# Side-chain replacements in an antibody Fv directed at ferredoxin YfaE

The Fv covers a loop surface on the bacterial 2Fe-2S ferredoxin YfaE, formed by a cysteine-rich segment and a neighboring stretch of proline and hydrophobic residues. All structures are computed, and every statement about binding is inferred from them without measurement.

Target sequence: MKVYQVHLKQRQQTLLHDNQISLLENLEQHQIAHEYQCRSGYCGACRAKMLQGSVRYRQPPLAFLQPDEILLCCCQLEQDIVLDL

Starting design: VH: QVQLQQSGPRLVRPSQTLSLTCAISGDSVSSPKSVWSWIRQSPSRGLEWLGRTAYSGNWYNDYAVSVKSRITVNPDTSRNQFTLQLNSVTPEDTALYYCARMRYDGDEESGPYFDYWGQGTLVTVSS VL: QSALTQPASVSGSPGQSITISCTGTSSDLVDLDYVNWYQQHPDKAPKVLLYEVSKRASGVSSRFSGSKSGNTASLTISGLQAEDQADYHCSSNPVGRPEVFGGGTKLTVL

Modelled complex:
């Protein structure tokens, strides 16, 4: 299992992430609140802006996204990332 | 066995509202593994996805940019169906309209595709 | 212009193999992992043949196969039969954007 770095630019904080739980859940475990509604890719309430890196999805989410947006609830990291959080 | 049965008028005048219904058997419109879409087909534009409705704790709707200001897709759980309303139609809305189910099963790592389609309804917009 | 480009028509003889291409024309189609193929006979609704580039839907003959290379997905039909004469549509499910369809290809079996 590969471990990635997640840098939160606004918070100046770096987390470790291994894709075993969602990125949204990882943020919650570090007491970082973020919006959500469906947690499954339907609604897009868990959007965040990604400044660097890349993610994938086990299947394309239903929510529409801008090119620099990711869904924290269902993304899988492929690289270290930088979020605008 | 999933079946989608379409109904609705085949002739609509310009500026009026196009309304179509898709009745579902063999599945539920509120199934969290199913996404219900409207797709139309014309000789000039081919197949064109218009919009969808899906249930996952709440109802979520998405619409194609080209029709977003004029379209509504509504589920009806009591009748197990979903509808298309397209307002302010013009002759450019003349097309063969399909409803279709997209399988969206988060437990399977499977890309989405439309596995069941209605029989199609040719709607002509003409004065 | 469609974000997916298909040839307008293709022809082949019974028993031959043919290939139909589906080429992305914009960055919105960079992820060709989610290309689907649909067969449509006259006066019928489309029917899914392949999804995720190369996976066959239930009941679809192994004569239908799919692949991708670069910015192009391909549907190959081997051992052509008269009943293969139909329209063929590719589609893509880009992440975060609506599904798009190619313009369609009419296959004629001579």
């Amino acid at each position: 299992m590969k471990v990635y770095q997640v840098h939160l630019k606004q918070r100046q904080q770096t987390l470790l992430h291994d894709n075993q739980i969602s990125l949204l859940e990882n943020l919650e475990q570090h007491q970082i609140a973020h919006e959500y509604q469906c947690r499954s890719g339907y609604c897009g309430a868990c959007r965040a802006k990604m400044l660097q890196g890349s993610v994938r999805y086990r299947q394309p989410p239903l929510a529409f996204l801008q090119p620099d947006e990711i869904l924290l609830c269902c993304c899988q990291l492929e690289q270290d990332i930088v979020l605008d959080l | 066995q999933v079946q989608l049965q379409q109904s609705g008028p085949r002739l609509v005048r310009p500026s009026q509202t196009l309304s179509l219904t898709c009745a579902i058997s063999g599945d539920s419109v509120s199934s969290p593994k199913s996404v219900w879409s409207w797709i139309r087909q014309s000789p000039s534009r081919g197949l064109e996805w218009l919009g969808r409705t899906a249930y996952s704790g709440n109802w979520y709707n998405d619409y194609a940019v080209s029709v977003k200001s004029r379209i509504t897709v509504n589920p009806d759980t009591s009748r197990n169906q979903f509808t298309l309303q397209l307002n302010s139609v013009t002759p450019e809305d003349t097309a063969l309209y399909y409803c279709a189910r997209m399988r969206y099963d988060g437990d399977e790592e499977s890309g989405p595709y439309f596995d069941y389609w209605g029989q199609g309804t040719l709607v002509t917009v003409s004065s | 212009q469609s974000a997916l480009t298909q040839p307008a028509s293709v022809s082949g003889s019974p028993g031959q193999s043919i290939t139909i291409s589906c080429t992305g024309t914009s960055s919105d189609l960079v992820d060709l992992d989610y290309v689907n193929w649909y067969q449509q006979h006259p006066d019928k609704a489309p029917k899914v043949l392949l999804y995720e580039v190369s996976k066959r839907a239930s009941g679809v003959s192994s004569r239908f196969s799919g692949s991708k290379s670069g910015n192009t997905a391909s549907l190959t039909i081997s051992g052509l039969q008269a009943e293969d004469q139909a329209d063929y549509h590719c589609s893509s499910n880009p992440v975060g954007r609506p599904e798009v369809f190619g313009g369609g290809t009419k296959l004629t079996v001579l």

Numbering runs sequentially along each chain and follows no antibody scheme. Binder residues are marked VH or VL, and unmarked residues belong to the target. Each step modifies the working design, the best one so far.

## 1. VH G106P/S110T

In CDR-H3, VH Gly106 and VH Ser110 only graze target Gln59. The modeled complex suggests that G106P/S110T tightens binding relative to the starting design, and both replacements are kept. VH Pro106 rests against Ser40 and Tyr42, VH Thr110 remains peripheral, and VH Asp105 gains a backbone hydrogen bond to Gln59. Proline may stiffen the loop in a useful shape, although its contribution is not isolated.

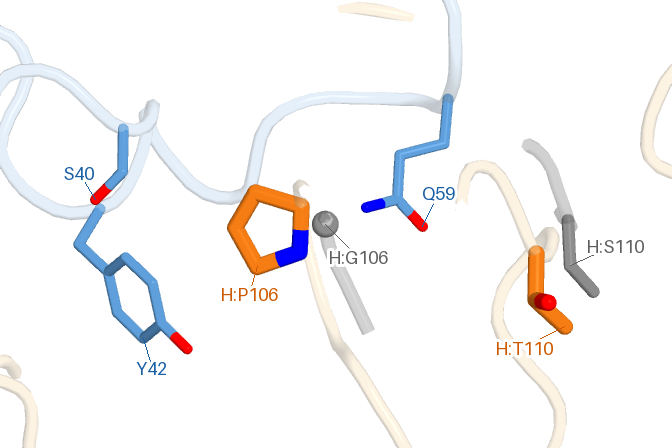
VH G106P/S110T, with old side chains in gray, new ones in orange, and target Ser40, Tyr42 and Gln59 in blue. Only one of the repeated predictions is pictured each time, with dashes for its possible hydrogen bonds; the discussion ignores those that don't recur across predictions.

## 2. VL V95Y/R97I

In CDR-L3, VL Val95 lies against Tyr57 and Pro61, while VL Arg97 brushes Phe64. If the binder acquires V95Y/R97I, the complex is predicted to be far less stable, so the pair is dropped. No reliable binding geometry emerges. Tyrosine may be too large for the valine site, but the lost charge could also matter.

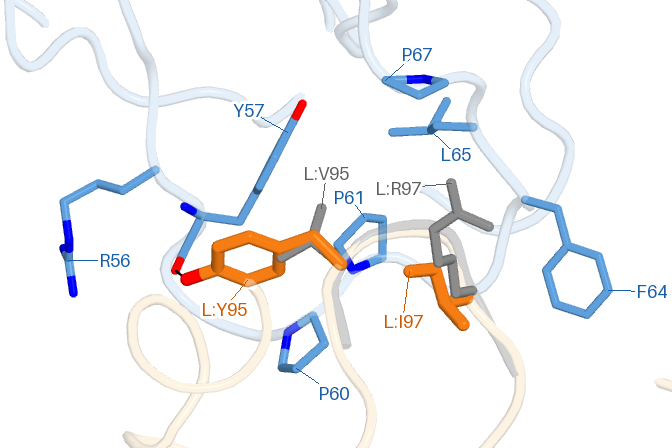
VL V95Y/R97I with target Tyr57, Pro61 and Phe64.

## 3. VH Y104M/P106L

VH Tyr104 in CDR-H3 contacts Tyr42, Gln59 and Leu62 and hydrogen-bonds to the Pro60 backbone. VH Pro106 meets Ser40 and Tyr42. Assessed computationally, Y104M/P106L underperforms the working design and is discarded. The binder cannot be placed with confidence, so contacts offer no explanation. Exchanging rings for flexible side chains may leave the loop less organized.

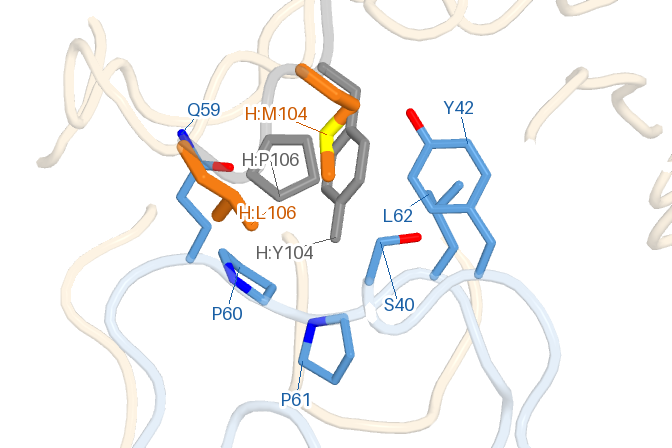
VH Y104M/P106L with target Ser40, Tyr42, Pro60 and Leu62.

## 4. VH P112L/VL P98L

VH Pro112 in CDR-H3 sits against Pro60, and VL Pro98 in CDR-L3 against Phe64. By the model's reckoning, the variant with leucine at both sites is a much weaker binder than the working design, which stands. Its position on the target is uncertain. Either proline could be shaping its loop or occupying a space too tight for leucine.

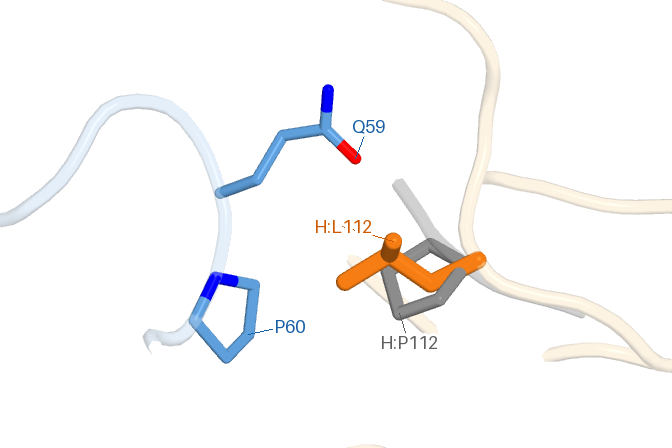
VH P112L with target Gln59 and Pro60.

## 5. VH Y104I/VL Y34W

VH Tyr104 bridges the target's Tyr42 and Pro60 loops. VL Tyr34 in CDR-L1 contacts Gln59 and Pro60 and hydrogen-bonds to the backbone of Tyr57 and Arg58. The modeled complex suggests that Y104I/Y34W loosens binding, and the working design is unchanged.

VH Ile104 retains Tyr42 and Leu62, and VL Trp34 lies along Arg58, Gln59 and Pro60, but the tyrosines' hydrogen bonds disappear. VH Pro106 also leaves Ser40 and Tyr42, and VH Glu109 leaves Arg58. CDR-H3 appears less well seated, though this comparison cannot apportion the cost.

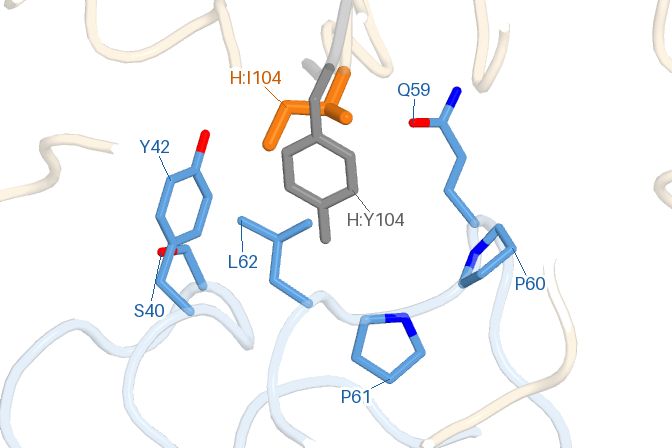
VH Y104I with target Tyr42, Gln59, Pro60 and Leu62.

## 6. VL V95F

VL Val95, which touches Tyr57 and Pro61, becomes phenylalanine. With V95F, the complex is expected to be far less stable, and valine stays. The model finds no dependable arrangement of the partners. Together with step 2, this suggests that the site lacks room for an aromatic ring.

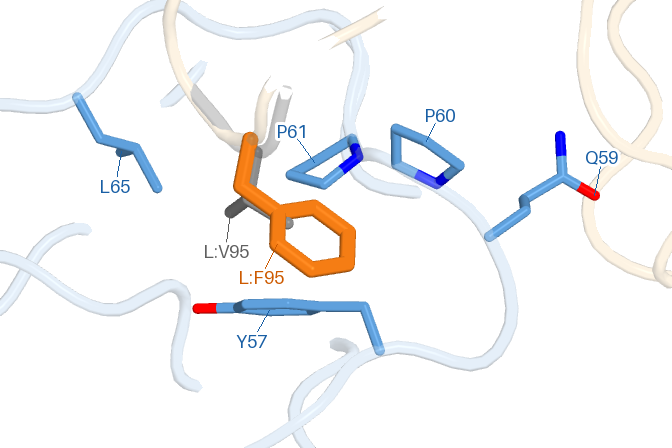
VL V95F with target Tyr57, Pro61 and Leu65.

## 7. VH S56H/VL Y34W

VH Ser56 in CDR-H2 touches Tyr42, while VL Tyr34 bonds to the Tyr57 and Arg58 backbone and contacts Gln59 and Pro60. In the prediction, S56H/Y34W outperforms the working design, and both replacements are carried forward.

VH His56 reaches Ser40 as well as Tyr42. VL Trp34 gives up the hydrogen bonds but covers Arg58, Gln59 and Pro60, and VH Asp105 loses its bond to Gln59. Broader ring packing plausibly outweighs these polar losses, although neither replacement is tested alone.

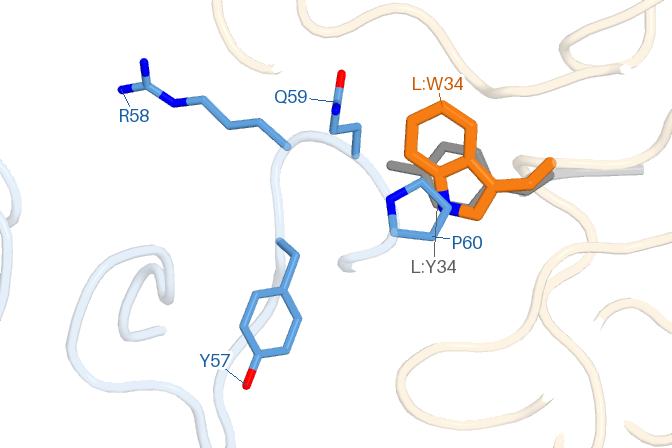
VL Y34W with target Tyr57, Arg58, Gln59 and Pro60.

## 8. VL V30R

VL Val30 in CDR-L1 has no persistent contact with the target. By the model's reckoning, the V30R variant is a stronger binder, and it becomes the working design.

The arginine makes no lasting contact either. Elsewhere, VH Asp105 and VH Glu108 gain backbone hydrogen bonds to Gln59, and VL Trp34 shifts from Arg58 to Tyr57. Direct contacts do not explain the gain, which may reflect altered loop positioning or charge balance.

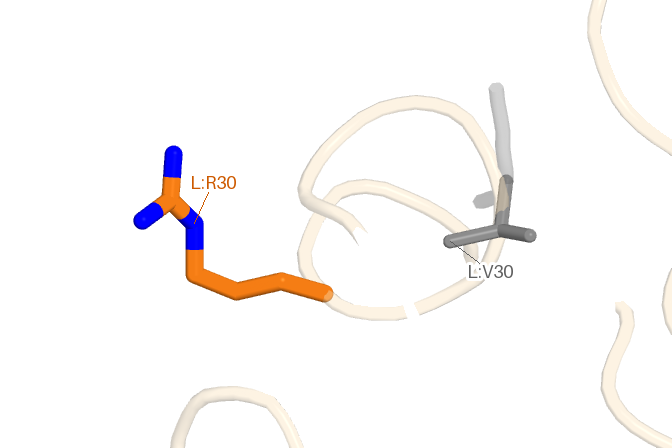
VL V30R, with the old binder laid onto the new pose and no target residue near enough to draw.

## 9. VH Y104F/P112E

VH Tyr104 hydrogen-bonds to the backbone of Pro60, the residue against which VH Pro112 rests. The modeled complex suggests that Y104F/P112E loosens binding, and the pair is set aside. VH Phe104 contacts Tyr42, Pro61 and Leu62 but lacks the bonding hydroxyl. VH Glu112 meets Gln59 and Pro60, VL Trp34 regains Arg58, and VH His56 loses Ser40. The missing bond or a carboxylate beside nonpolar Pro60 could be responsible.

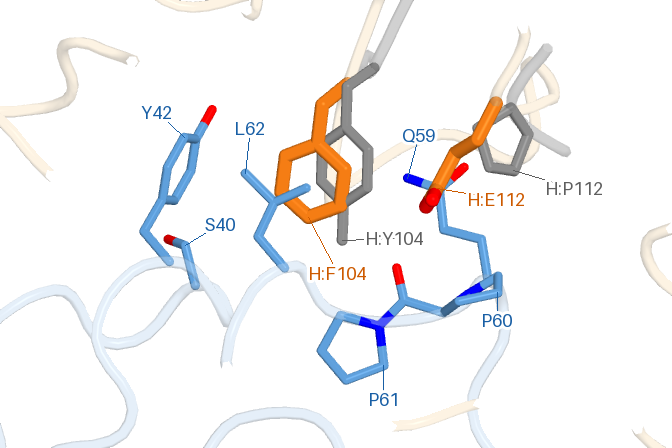
VH Y104F/P112E with target Tyr42, Gln59, Pro60 and Leu62.

## 10. VH Y104H/P106H

VH Tyr104 still spans both target loops, whereas VH Pro106 now only skims Gln59. If the binder acquires Y104H/P106H, the complex is predicted to be less stable, so neither is kept. VH His104 retains Tyr42, Leu62 and the Pro60 bond and adds a hydrogen bond to Tyr42, but loses Gln59. VH His106 touches Ser40. These contacts do not readily explain the decline, though burying polar histidines may be costly.

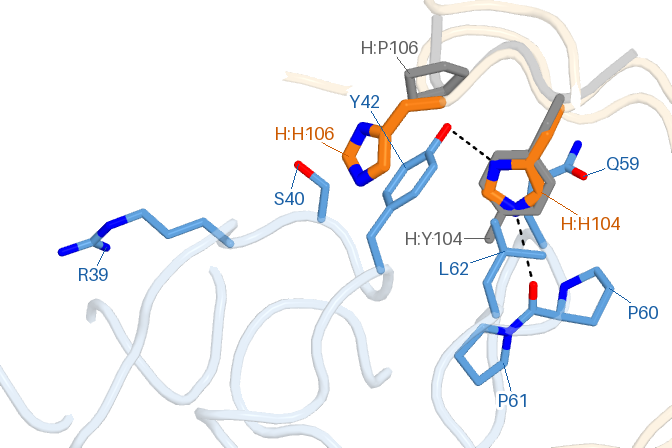
VH Y104H/P106H with target Ser40, Tyr42, Gln59 and Pro60.

## 11. VH P32M/VL P98L

VH Pro32 in CDR-H1 makes a backbone hydrogen bond to Tyr42, and VL Pro98 contacts Phe64. As modeled, P32M/P98L underperforms the working design and is dropped. VH Met32 only grazes Tyr42, while VL Leu98 and the framework residues VH Trp49 and VH Asp62 all lack contact with Phe64. Disruption of the pocket around Phe64 is a plausible cause.

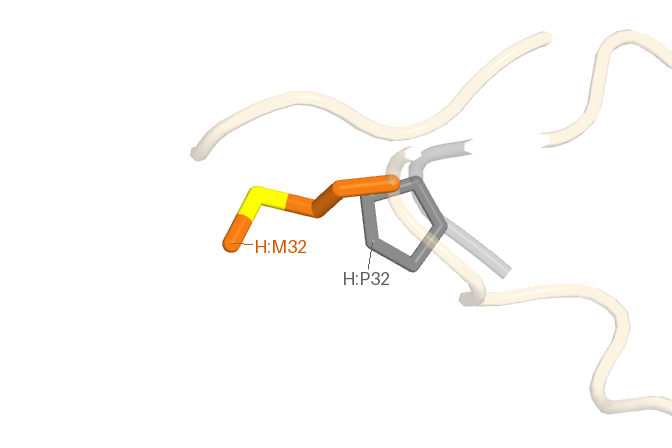
VH P32M, with no target residue near enough to draw.

## 12. VH Y104I

VH Tyr104, which engages Tyr42, Gln59, Pro60 and Leu62, is now replaced alone. By the model's reckoning, the Y104I variant is a weaker binder, so tyrosine remains. VH Ile104 scarcely reaches Tyr42, and VH Glu108 loses its bond to Gln59, although VH Val35 picks up Leu62. A short aliphatic side chain apparently cannot supply tyrosine's reach and hydrogen bonding.

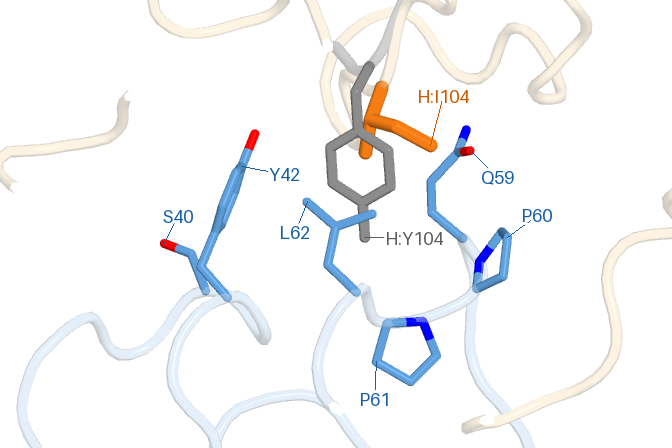
VH Y104I with target Tyr42, Gln59, Pro60 and Leu62.

## 13. VH P32V

VH Pro32, bonded through its backbone to Tyr42, becomes valine. The modeled complex suggests that P32V leaves binding essentially unchanged, and the working design keeps proline. VH Val32 makes only glancing contact with Tyr42, so that bond seems dispensable. This points tentatively to VL P98L as the liability in step 11.

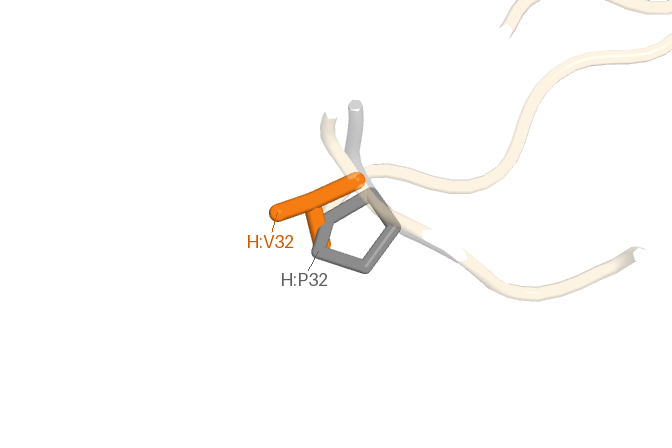
VH P32V, with no target residue near enough to draw.

## 14. VL G96E

VL Gly96 in CDR-L3 forms a backbone-to-backbone hydrogen bond with Leu65. With G96E, the complex is expected to be far less stable, and glycine is retained. The resulting placement is too uncertain to define contacts. Glycine probably permits a close approach or backbone turn that glutamate cannot match.

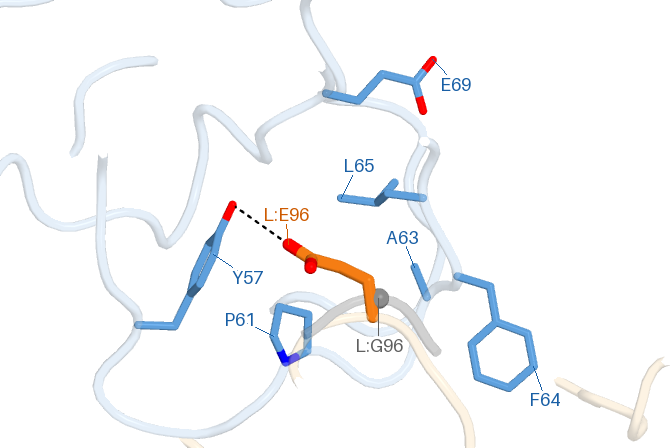
VL G96E with target Phe64, Leu65 and Glu69.

## 15. VH R52Q/VL W34L

VH Arg52 in CDR-H2 lies against Leu62 and hydrogen-bonds to its backbone, while VL Trp34 covers Tyr57, Gln59 and Pro60. Assessed computationally, R52Q/W34L falls far below the working design and is discarded.

VH Gln52 hardly reaches Leu62, and VL Leu34 retains only Pro60. VH His56 loses Ser40, and VH Asp105 and VH Glu108 lose their backbone bonds to Gln59, although VH Gly111 gains such a bond. Both new side chains may be too short, but their effects are not separated.

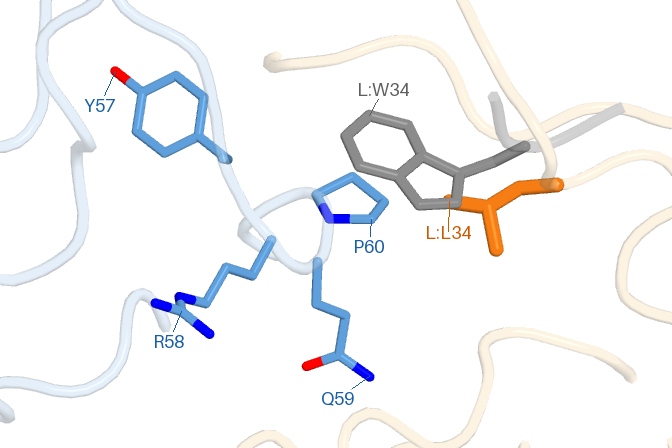
VL W34L with target Tyr57, Arg58, Gln59 and Pro60.

## The final design

The best design is that of step 8, carrying VH S56H/G106P/S110T and VL V30R/Y34W. It is predicted to bind far better than the starting design, with moderate confidence in the modeled interface.

Final design: VH: QVQLQQSGPRLVRPSQTLSLTCAISGDSVSSPKSVWSWIRQSPSRGLEWLGRTAYHGNWYNDYAVSVKSRITVNPDTSRNQFTLQLNSVTPEDTALYYCARMRYDPDEETGPYFDYWGQGTLVTVSS VL: QSALTQPASVSGSPGQSITISCTGTSSDLRDLDWVNWYQQHPDKAPKVLLYEVSKRASGVSSRFSGSKSGNTASLTISGLQAEDQADYHCSSNPVGRPEVFGGGTKLTVL

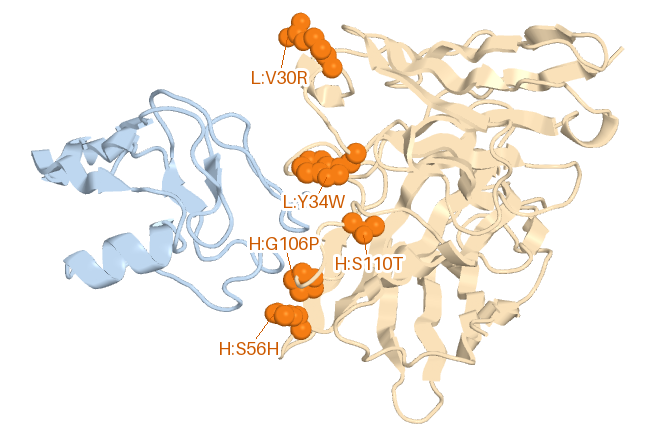
The final complex, with the target in pale blue, the binder in pale orange, and side chains that differ from the start as orange spheres.

## What this target wants from a binder

The predictions favor ring packing against the target's loops, combined with hydrogen bonds to their exposed backbone. Tyrosine is preferred at VH 104, where it links Tyr42 to the Gln59–Leu62 stretch. Paired replacements support histidine at VH 56 beside Ser40 and Tyr42, tryptophan at VL 34 over Pro60, a long arginine at VH 52 reaching Leu62, and proline with threonine at VH 106 and 110. In the final model, the CDR-H3 backbone bonds to Gln59 and VH Glu109 forms a salt bridge with Arg58. Arginine at VL 30 appears to help indirectly.

Along Pro60 to Leu65, the predictions favor compact residues: VH Pro112, VL Val95, VL Gly96 and VL Pro98. They argue most directly against an aromatic ring at VL 95, glutamate at VL 96 and isoleucine at VH 104, and more tentatively against replacing the prolines that face Pro60 and Phe64.